Student: The target is a bacterial glyoxalase family protein: MTKIDHVAMYVEDLEKTRDFFIKYFHATSNEGYHNQTTHFRSYFLSFEGGARLEIMNKRSVVINRLKQEATGYIHIAFSVGNKEKVDALTSLLKKDGYEVVSRPRTTGDGYYESCIVGVEENLIEITE

The starting binder is a nanobody, numbered sequentially: QVQLQESGGGLVQAGGSLRLSCAASGTEVIYRRTGWYRQAPGKEREFVATIFLRGLTSYADSVKGRFTISRDNAKNTVYLQMNSLKPEDTAVYYCAVAKFGGARGAEFYDYWGQGTQVTVSS

Here is the predicted structure of the unmutated complex.
């Protein structure tokens, strides 16, 4: 059976990104990897199922300047279990200063979800 | 070093328009989240508008529909177009840049300009 094992992203601040996903999405982090010669560093973040998130940094990373509607991967969506948890997590993120792009609502195709601008301006959907 | 300089303030009658500019120096800020804040005498500094690195914008309810934030990355400049100005918009306007993405709020911005006065007469 084919499934997504993980998705990966470069970030500027590896520890702040790791801590964001631990705090808001209950991630569990491995010990991390550090190549002393190349200065590549990474963590794998695990959740209660599904794919892992790999976050990475090296000296050559550059800031993503593409507009929000550029082609390519656009967001990661997290299933949090139910509508009440979608509402609660969205409200917590808003209270903590993260921008809510779309407040919790049922989409035209029947999904209850919100969308926020998370750590390092990465779009995150929160769905039941 | 990052330096921010606001310009475009002045005296304008109610209903008029002004465009504020925030010119930035320093290559590390050219694409960062930039916000406008304002402070009237005797009041706390309040959020006006933000433009995010990737172009998303957000506004305070009191200015939504009247103010527009935009950015010209080639000129390393952020603009605040202020239309339908009211006396309550009278304040010193500050631009600010956050080096890293994060929570909203003035305390989360790393660099601030000196401010430009906007006065809206009735």
């Amino acid at each position: 059976m084919t499934k997504i094992d993980h998705v990966a992203m470069y970030v500027e601040d590896l520890e702040k990104t790791r801590d964001f996903f631990i705090k808001y999405f209950h991630a569990t982090s491995n010990e991390g990897y550090h190549n002393q010669t190349t200065h590549f560093r990474s963590y794998f973040l695990s959740f209660e199922g599904g794919a892992r998130l790999e976050i990475m940094n090296k000296r050559s990373v550059v800031i993503n300047r593409l507009k929000q509607e550029a082609t390519g991967y656009i967001h990661i969506a997290f299933s949090v279990g139910n509508k009440e948890k979608v509402d609660a997590l969205t409200s917590l993120l808003k209270k903590d200063g993260y921008e809510v792009v779309s407040r919790p609502r049922t989409t035209g195709d029947g999904y209850y979800e919100s969308c926020i601008v998370g750590v390092e301006e990465n779009l995150i959907e929160i769905t039941e | 070093q990052v330096q921010l300089q606001e310009s475009g303030g002045g005296l304008v009658q109610a209903g008029g328009s002004l465009r504020l500019s925030c010119a930035a120096s320093g290559t590390e800020v050219i694409y960062r989240r930039t916000g406008w804040y304002r402070q009237a005498p005797g009041k706390e500094r309040e959020f006006v508008a933000t433009i995010f690195l990737r172009g998303l914008t957000s506004y305070a309810d009191s200015v939504k529909g009247r103010f527009t934030i935009s950015r010209d990355n080639a000129k390393n400049t952020v603009y605040l177009q202020m239309n339908s100005l009211k006396p309550e918009d009278t304040a010193v306007y500050y631009c600010a840049v956050a080096k890293f993405g994060g929570a909203r709020g003035a305390e989360f911005y790393d660099y601030w300009g000196q401010g430009t006065q906007v006065t809206v007469s009735s």

Tutor: All structures and outcomes here are computed predictions, not measurements.

Student: What happens with tyrosine in place of the binder's Phe52, glutamine in place of Arg54 and lysine in place of Gly101?

Tutor: This candidate scores below the starting design, which remains the template. Phe52 rests against target Glu99, Val117 and Glu121, and Arg54 hydrogen-bonds to the target's Leu66 backbone. The candidate has no reliable pose, so its contacts cannot explain the loss.

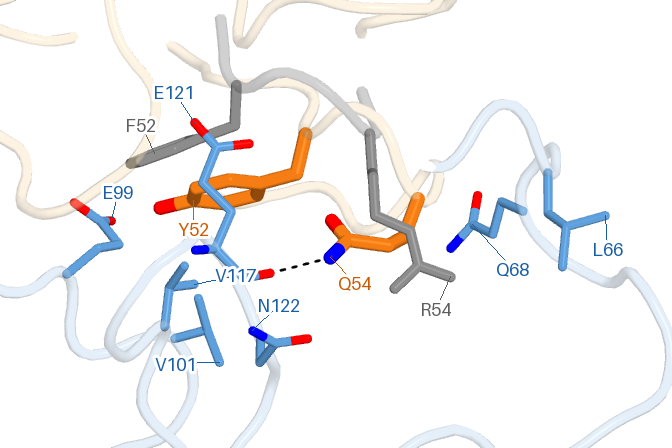
Glutamine in place of Arg54 and tyrosine in place of Phe52 near target Leu66, Glu99 and Glu121, with old side chains gray, new ones orange and target residues blue. Throughout, dashed lines are the polar contacts of just the one model drawn; only those that persist from model to model count as bonds in the text.

Student: How about isoleucine in place of Phe52, arginine in place of both Leu53 and Lys99, and serine in place of Gly101?

Tutor: Predicted affinity is much higher, and this becomes the template. In CDR2, Ile52 keeps phenylalanine's partners, while Arg53 adds a salt bridge to target Glu121 and hydrogen bonds to the backbone of target Asn64 and Leu66. In CDR3, Ser101 bonds backbone to backbone with target Glu120, and Arg99 only grazes target Glu12. Binder Arg33 also gains a salt bridge to target Glu99. This candidate cannot apportion the credit.

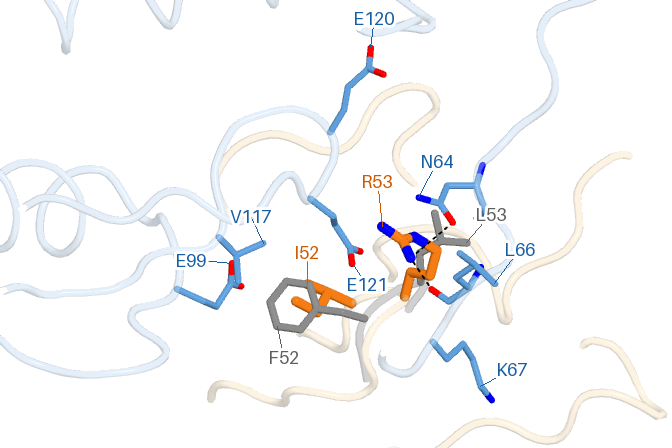
Arginine in place of Leu53 and isoleucine in place of Phe52, near target Asn64, Leu66 and Glu121.

Student: And lysine in place of both Arg32 and Arg104, tyrosine in place of Leu56 and alanine in place of Ser101?

Tutor: It greatly underperforms the template in silico. Arg32 normally pairs with target Glu12, Leu56 touches target Glu99, and Ser101 and Arg104 make backbone bonds to the target. Both lysines preserve charge, but without a dependable pose the cause stays unclear.

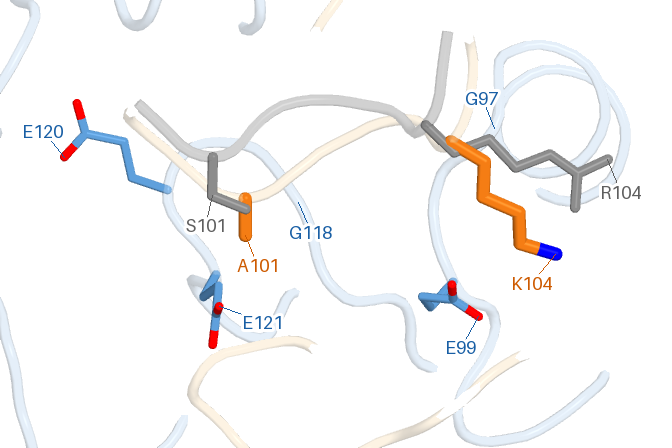
Alanine in place of Ser101 and lysine in place of Arg104, near target Gly97 and Glu120.

Student: What does methionine in place of Phe108 do?

Tutor: It is predicted to be deleterious. This CDR3 phenylalanine only brushes target Tyr98, and methionine makes no lasting contact. So small a change explains little; perhaps the ring supports the loop.

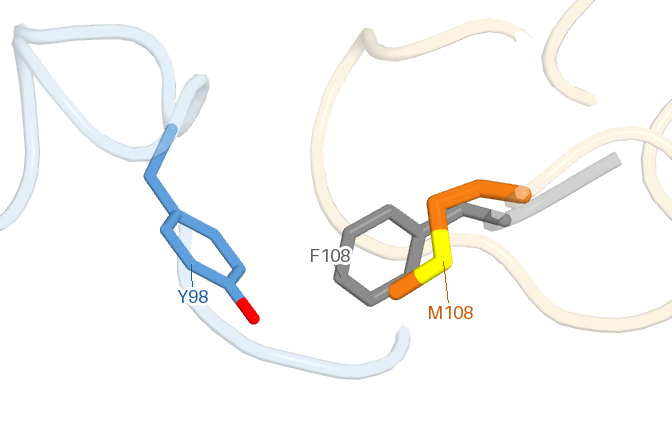
Methionine in place of Phe108, near target Tyr98.

Student: Next, lysine in place of Arg33?

Tutor: That scores below the template. The CDR1 salt bridge to target Glu99 disappears, and lysine hardly touches target Glu121, although binder Ser58 regains a hydrogen bond to Glu99. Arginine's longer reach and forked tip probably matter beyond its charge.

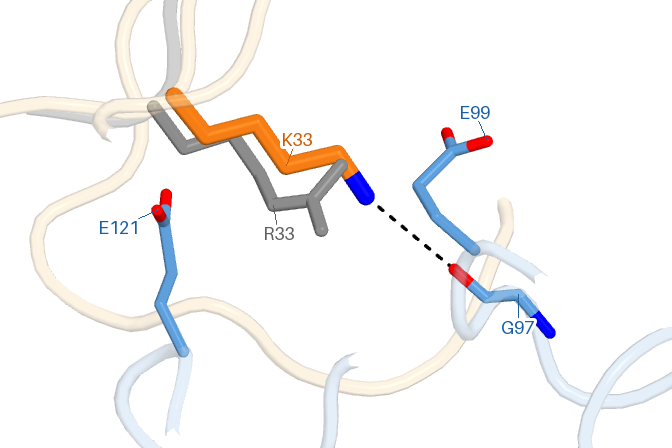
Lysine in place of Arg33, near target Glu99 and Glu121.

Student: What about asparagine in place of Gly105?

Tutor: The mutation is predicted to be beneficial and joins the template. Glycine has no stable contact, whereas asparagine hydrogen-bonds to the backbone of target Asp96, a helix residue. That probably gives CDR3 an extra anchor.

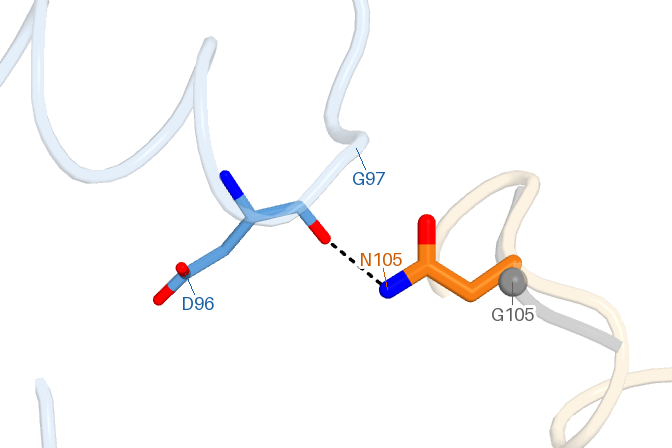
Asparagine in place of Gly105, near target Asp96 and Gly97.

Student: Suppose we put serine in place of Tyr31, glycine in place of Thr50 and lysine in place of Ala103.

Tutor: Predicted affinity is far lower. Tyr31 spans target Ile63, Arg65 and Lys67, but serine reaches only Ile63. Lys103 lies against target Asp96 and Tyr98, giving up alanine's contact with Gly97, and Thr50 had little contact to lose. Binder Arg53 also loses part of its hold on the target's 63–67 loop. Any of these could contribute.

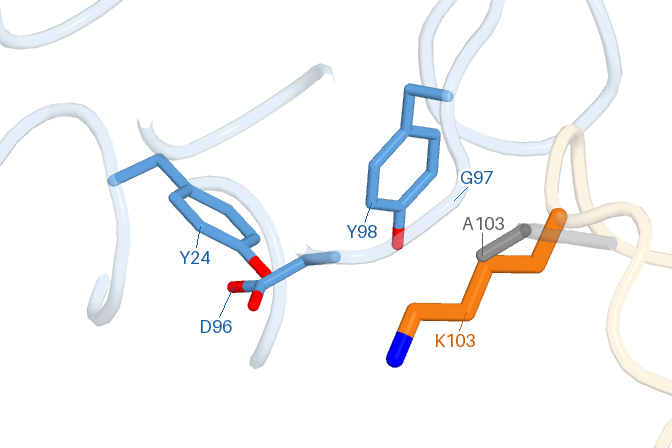
Lysine in place of Ala103, near target Asp96, Gly97 and Tyr98.

Student: And leucine in place of Arg53, restoring the original residue?

Tutor: It scores far below the template. Leucine keeps the backbone bond to target Glu121 but loses the salt bridge and the contacts with target Asn64, Arg65 and Leu66. This isolates arginine's contribution: it seems to tie that loop and the acidic strand residue together, through polar bonds leucine's side chain cannot make.

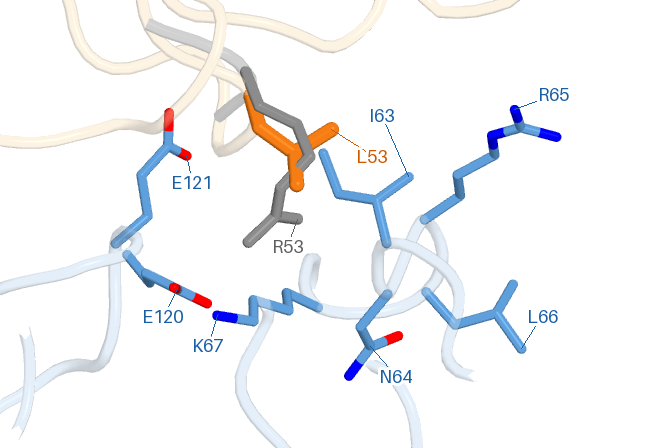
Leucine in place of Arg53, near target Asn64, Leu66 and Glu121.

Student: How do proline in place of Ile52, lysine in place of Arg54 and histidine in place of Phe100 fare?

Tutor: Together they are predicted to be strongly deleterious, and no trustworthy pose emerges. In the template, Ile52 sits against target Val117, Arg54 bonds to target Glu121, and Phe100 touches target Asp13. Proline might distort CDR2, but that is conjecture.

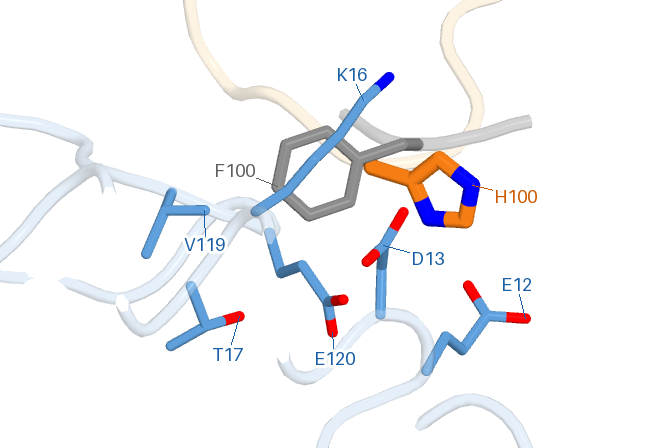
Histidine in place of Phe100, near target Glu12 and Asp13.

Student: What of aspartate in place of Arg32, arginine in place of Ile52, histidine in place of Arg99 and tyrosine in place of Phe100?

Tutor: This candidate underperforms badly in silico, again without a credible pose. Aspartate would put negative charge where Arg32 pairs with target Glu12, and Arg52 would put charge beside hydrophobic target Val117. Both are plausible problems, but neither is isolated.

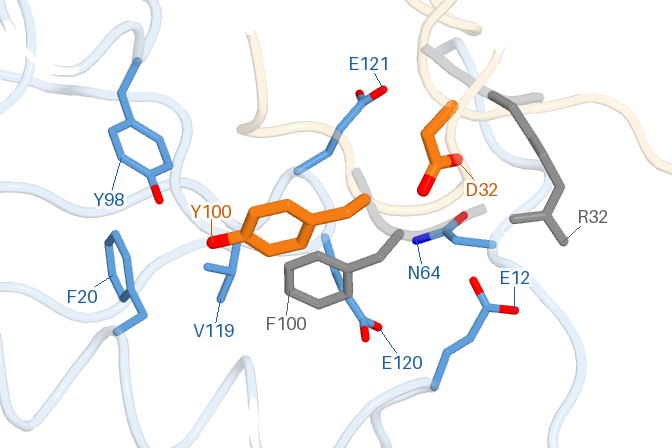
Tyrosine in place of Phe100 and aspartate in place of Arg32, laid onto the template's pose, near target Glu12 and Glu120.

Student: What happens with tryptophan in place of Ala103?

Tutor: Predicted affinity drops sharply. Alanine nestles against target Gly97 and Tyr98, while tryptophan merely skims Tyr98. Binder Arg104 and Asn105 lose their bonds to the target backbone too, suggesting that the bulk pushes this stretch of CDR3 away.

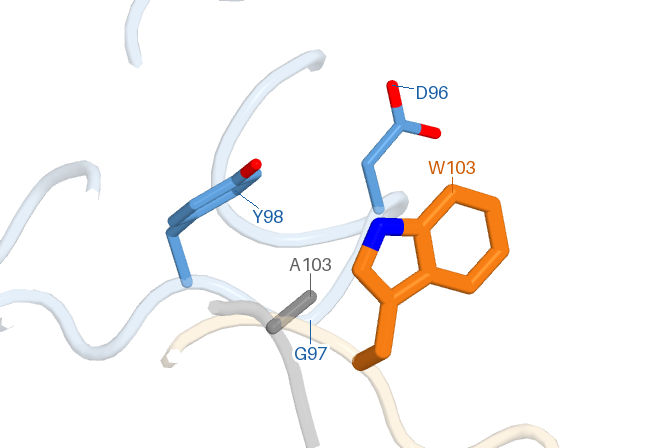
Tryptophan in place of Ala103, near target Gly97 and Tyr98.

Student: And aspartate in place of Arg104?

Tutor: That is predicted to be highly deleterious. The backbone bond to target Gly97 survives, but aspartate sits close to target Glu99, so the two negative charges probably repel. Binder Arg54 also loses its salt bridge to target Glu121.

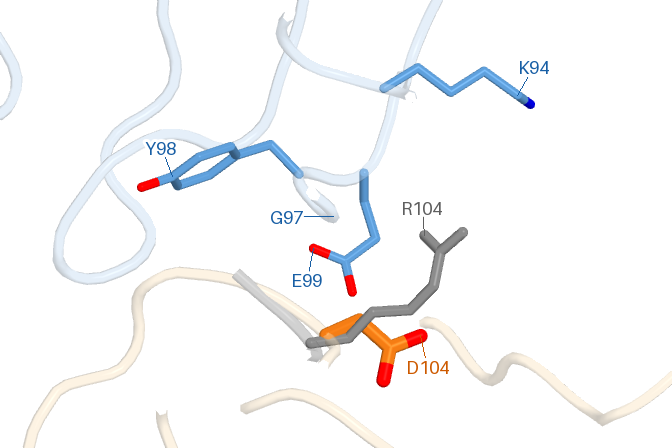
Aspartate in place of Arg104, near target Gly97 and Glu99.

Student: How about tyrosine in place of Arg99?

Tutor: It falls far below the template in silico. Both residues make only glancing contact with target Glu12, so local contacts don't explain it. Elsewhere, binder Glu28 loses a salt bridge to target Arg65, hinting at an indirect effect on how the loops sit.

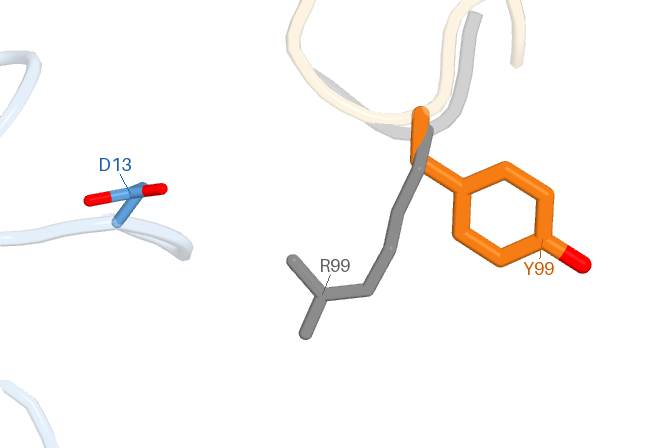
Tyrosine in place of Arg99, near target Asp13.

Student: Consider alanine in place of both Arg33 and Ser101, histidine in place of Arg53 and glutamate in place of Arg54.

Tutor: Predicted affinity is much lower, with no convincing pose. The replaced arginines form salt bridges to target Glu99 and Glu121, and Glu54 would bring a like charge toward the latter. Lost charge pairing is a likely cause, though individual shares are unknown.

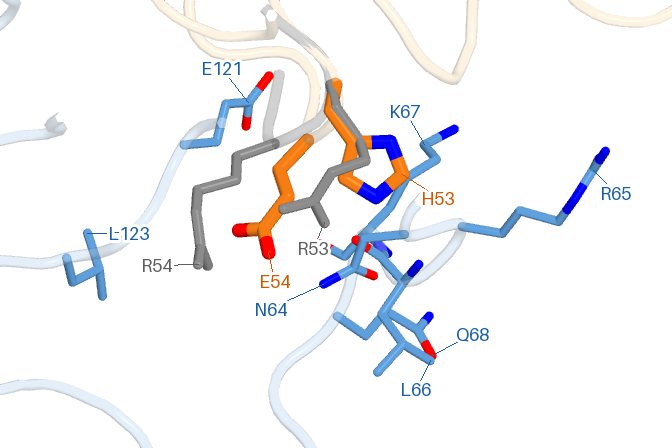
Histidine in place of Arg53 and glutamate in place of Arg54, laid onto the template's pose, near target Leu66 and Glu121.

Student: What about aspartate in place of Tyr31, alanine in place of Gly102, glutamine in place of Asn105 and lysine in place of Phe108?

Tutor: The combination scores well below the template. Asp31 gains a salt bridge to target Arg65 but loses tyrosine's contact with target Lys67. Gln105 misses asparagine's bond to target Asp96, and positions 102 and 108 lose their faint contact with target Tyr98. The new charge pair apparently cannot offset the rest.

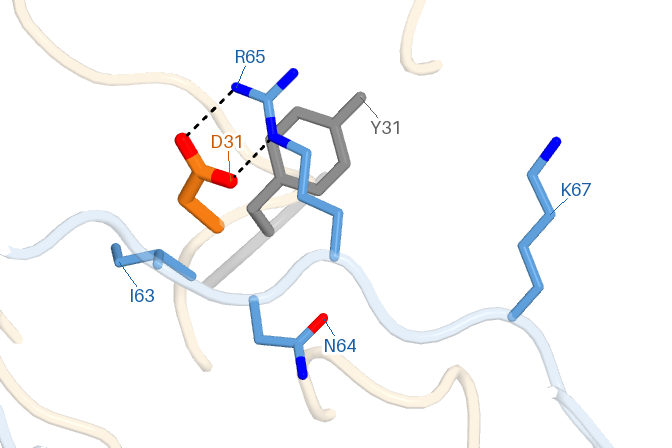
Aspartate in place of Tyr31, near target Ile63, Arg65 and Lys67.

Student: And serine in place of both Ile30 and Ala103, with isoleucine in place of Leu56?

Tutor: This candidate outperforms the template in silico and replaces it. Ser103 keeps alanine's fit against target Gly97 and Tyr98 and adds a hydrogen bond to the target's Asp96 backbone. Ile56 still touches target Glu99, while Ser30 retains only a trace of contact with target Lys67. The new bond may explain the gain, but it is not tested alone.

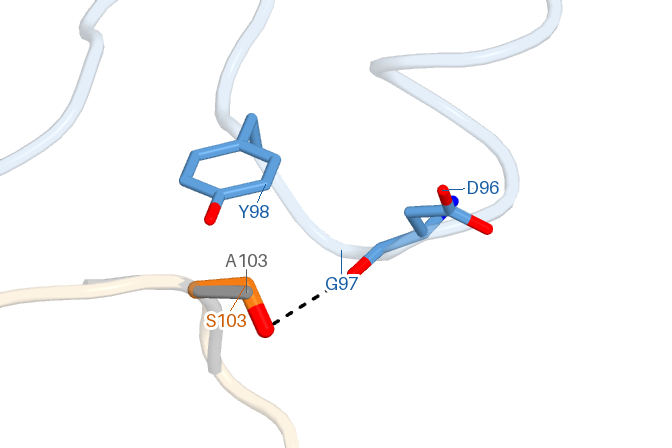
Serine in place of Ala103, near target Asp96, Gly97 and Tyr98.

Student: Which design comes out best overall?

Tutor: That one, which scores far above the start and has a confidently predicted interface. It carries Ser30, Ile52, Arg53, Ile56, Arg99, Ser101, Ser103 and Asn105.

Its sequence is: QVQLQESGGGLVQAGGSLRLSCAASGTEVSYRRTGWYRQAPGKEREFVATIIRRGITSYADSVKGRFTISRDNAKNTVYLQMNSLKPEDTAVYYCAVARFSGSRNAEFYDYWGQGTQVTVSS

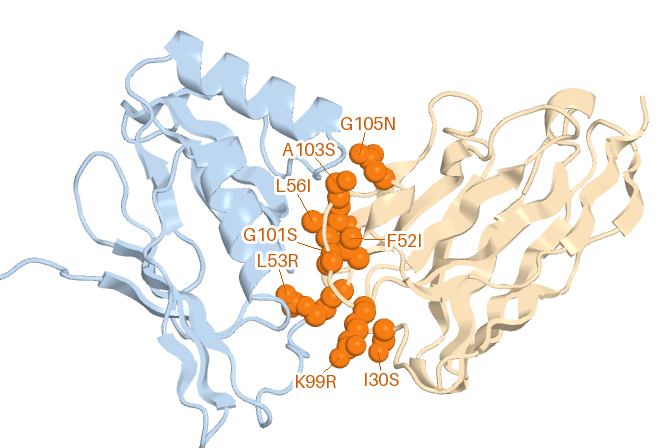
The whole final complex, with the target pale blue, the binder pale orange and side chains that differ from the start as orange spheres.

Student: So what does this target want from a binder?

Tutor: The predictions favor arginines facing its acidic residues: binder Arg53 at target Glu121 and the neighboring loop, and Arg33 at target Glu99. Binder Arg32 pairs with target Glu12, and Arg54 bonds to the target's Glu121 backbone, though both are changed only in combinations. The same caveat applies to aromatic Tyr31 across the target's 63–67 loop and hydrophobic Ile52 against target Val117.

In CDR3, they favor compact polar residues bonding to the target's backbone: Ser103 and Asn105 at Asp96, and Ser101 at Glu120, with only Asn105 tested alone. They disfavor bulk at binder position 103, negative charge at 104, leucine at 53 and lysine at 33. They also favor keeping binder Arg99 and Phe108, even though both hardly touch the target.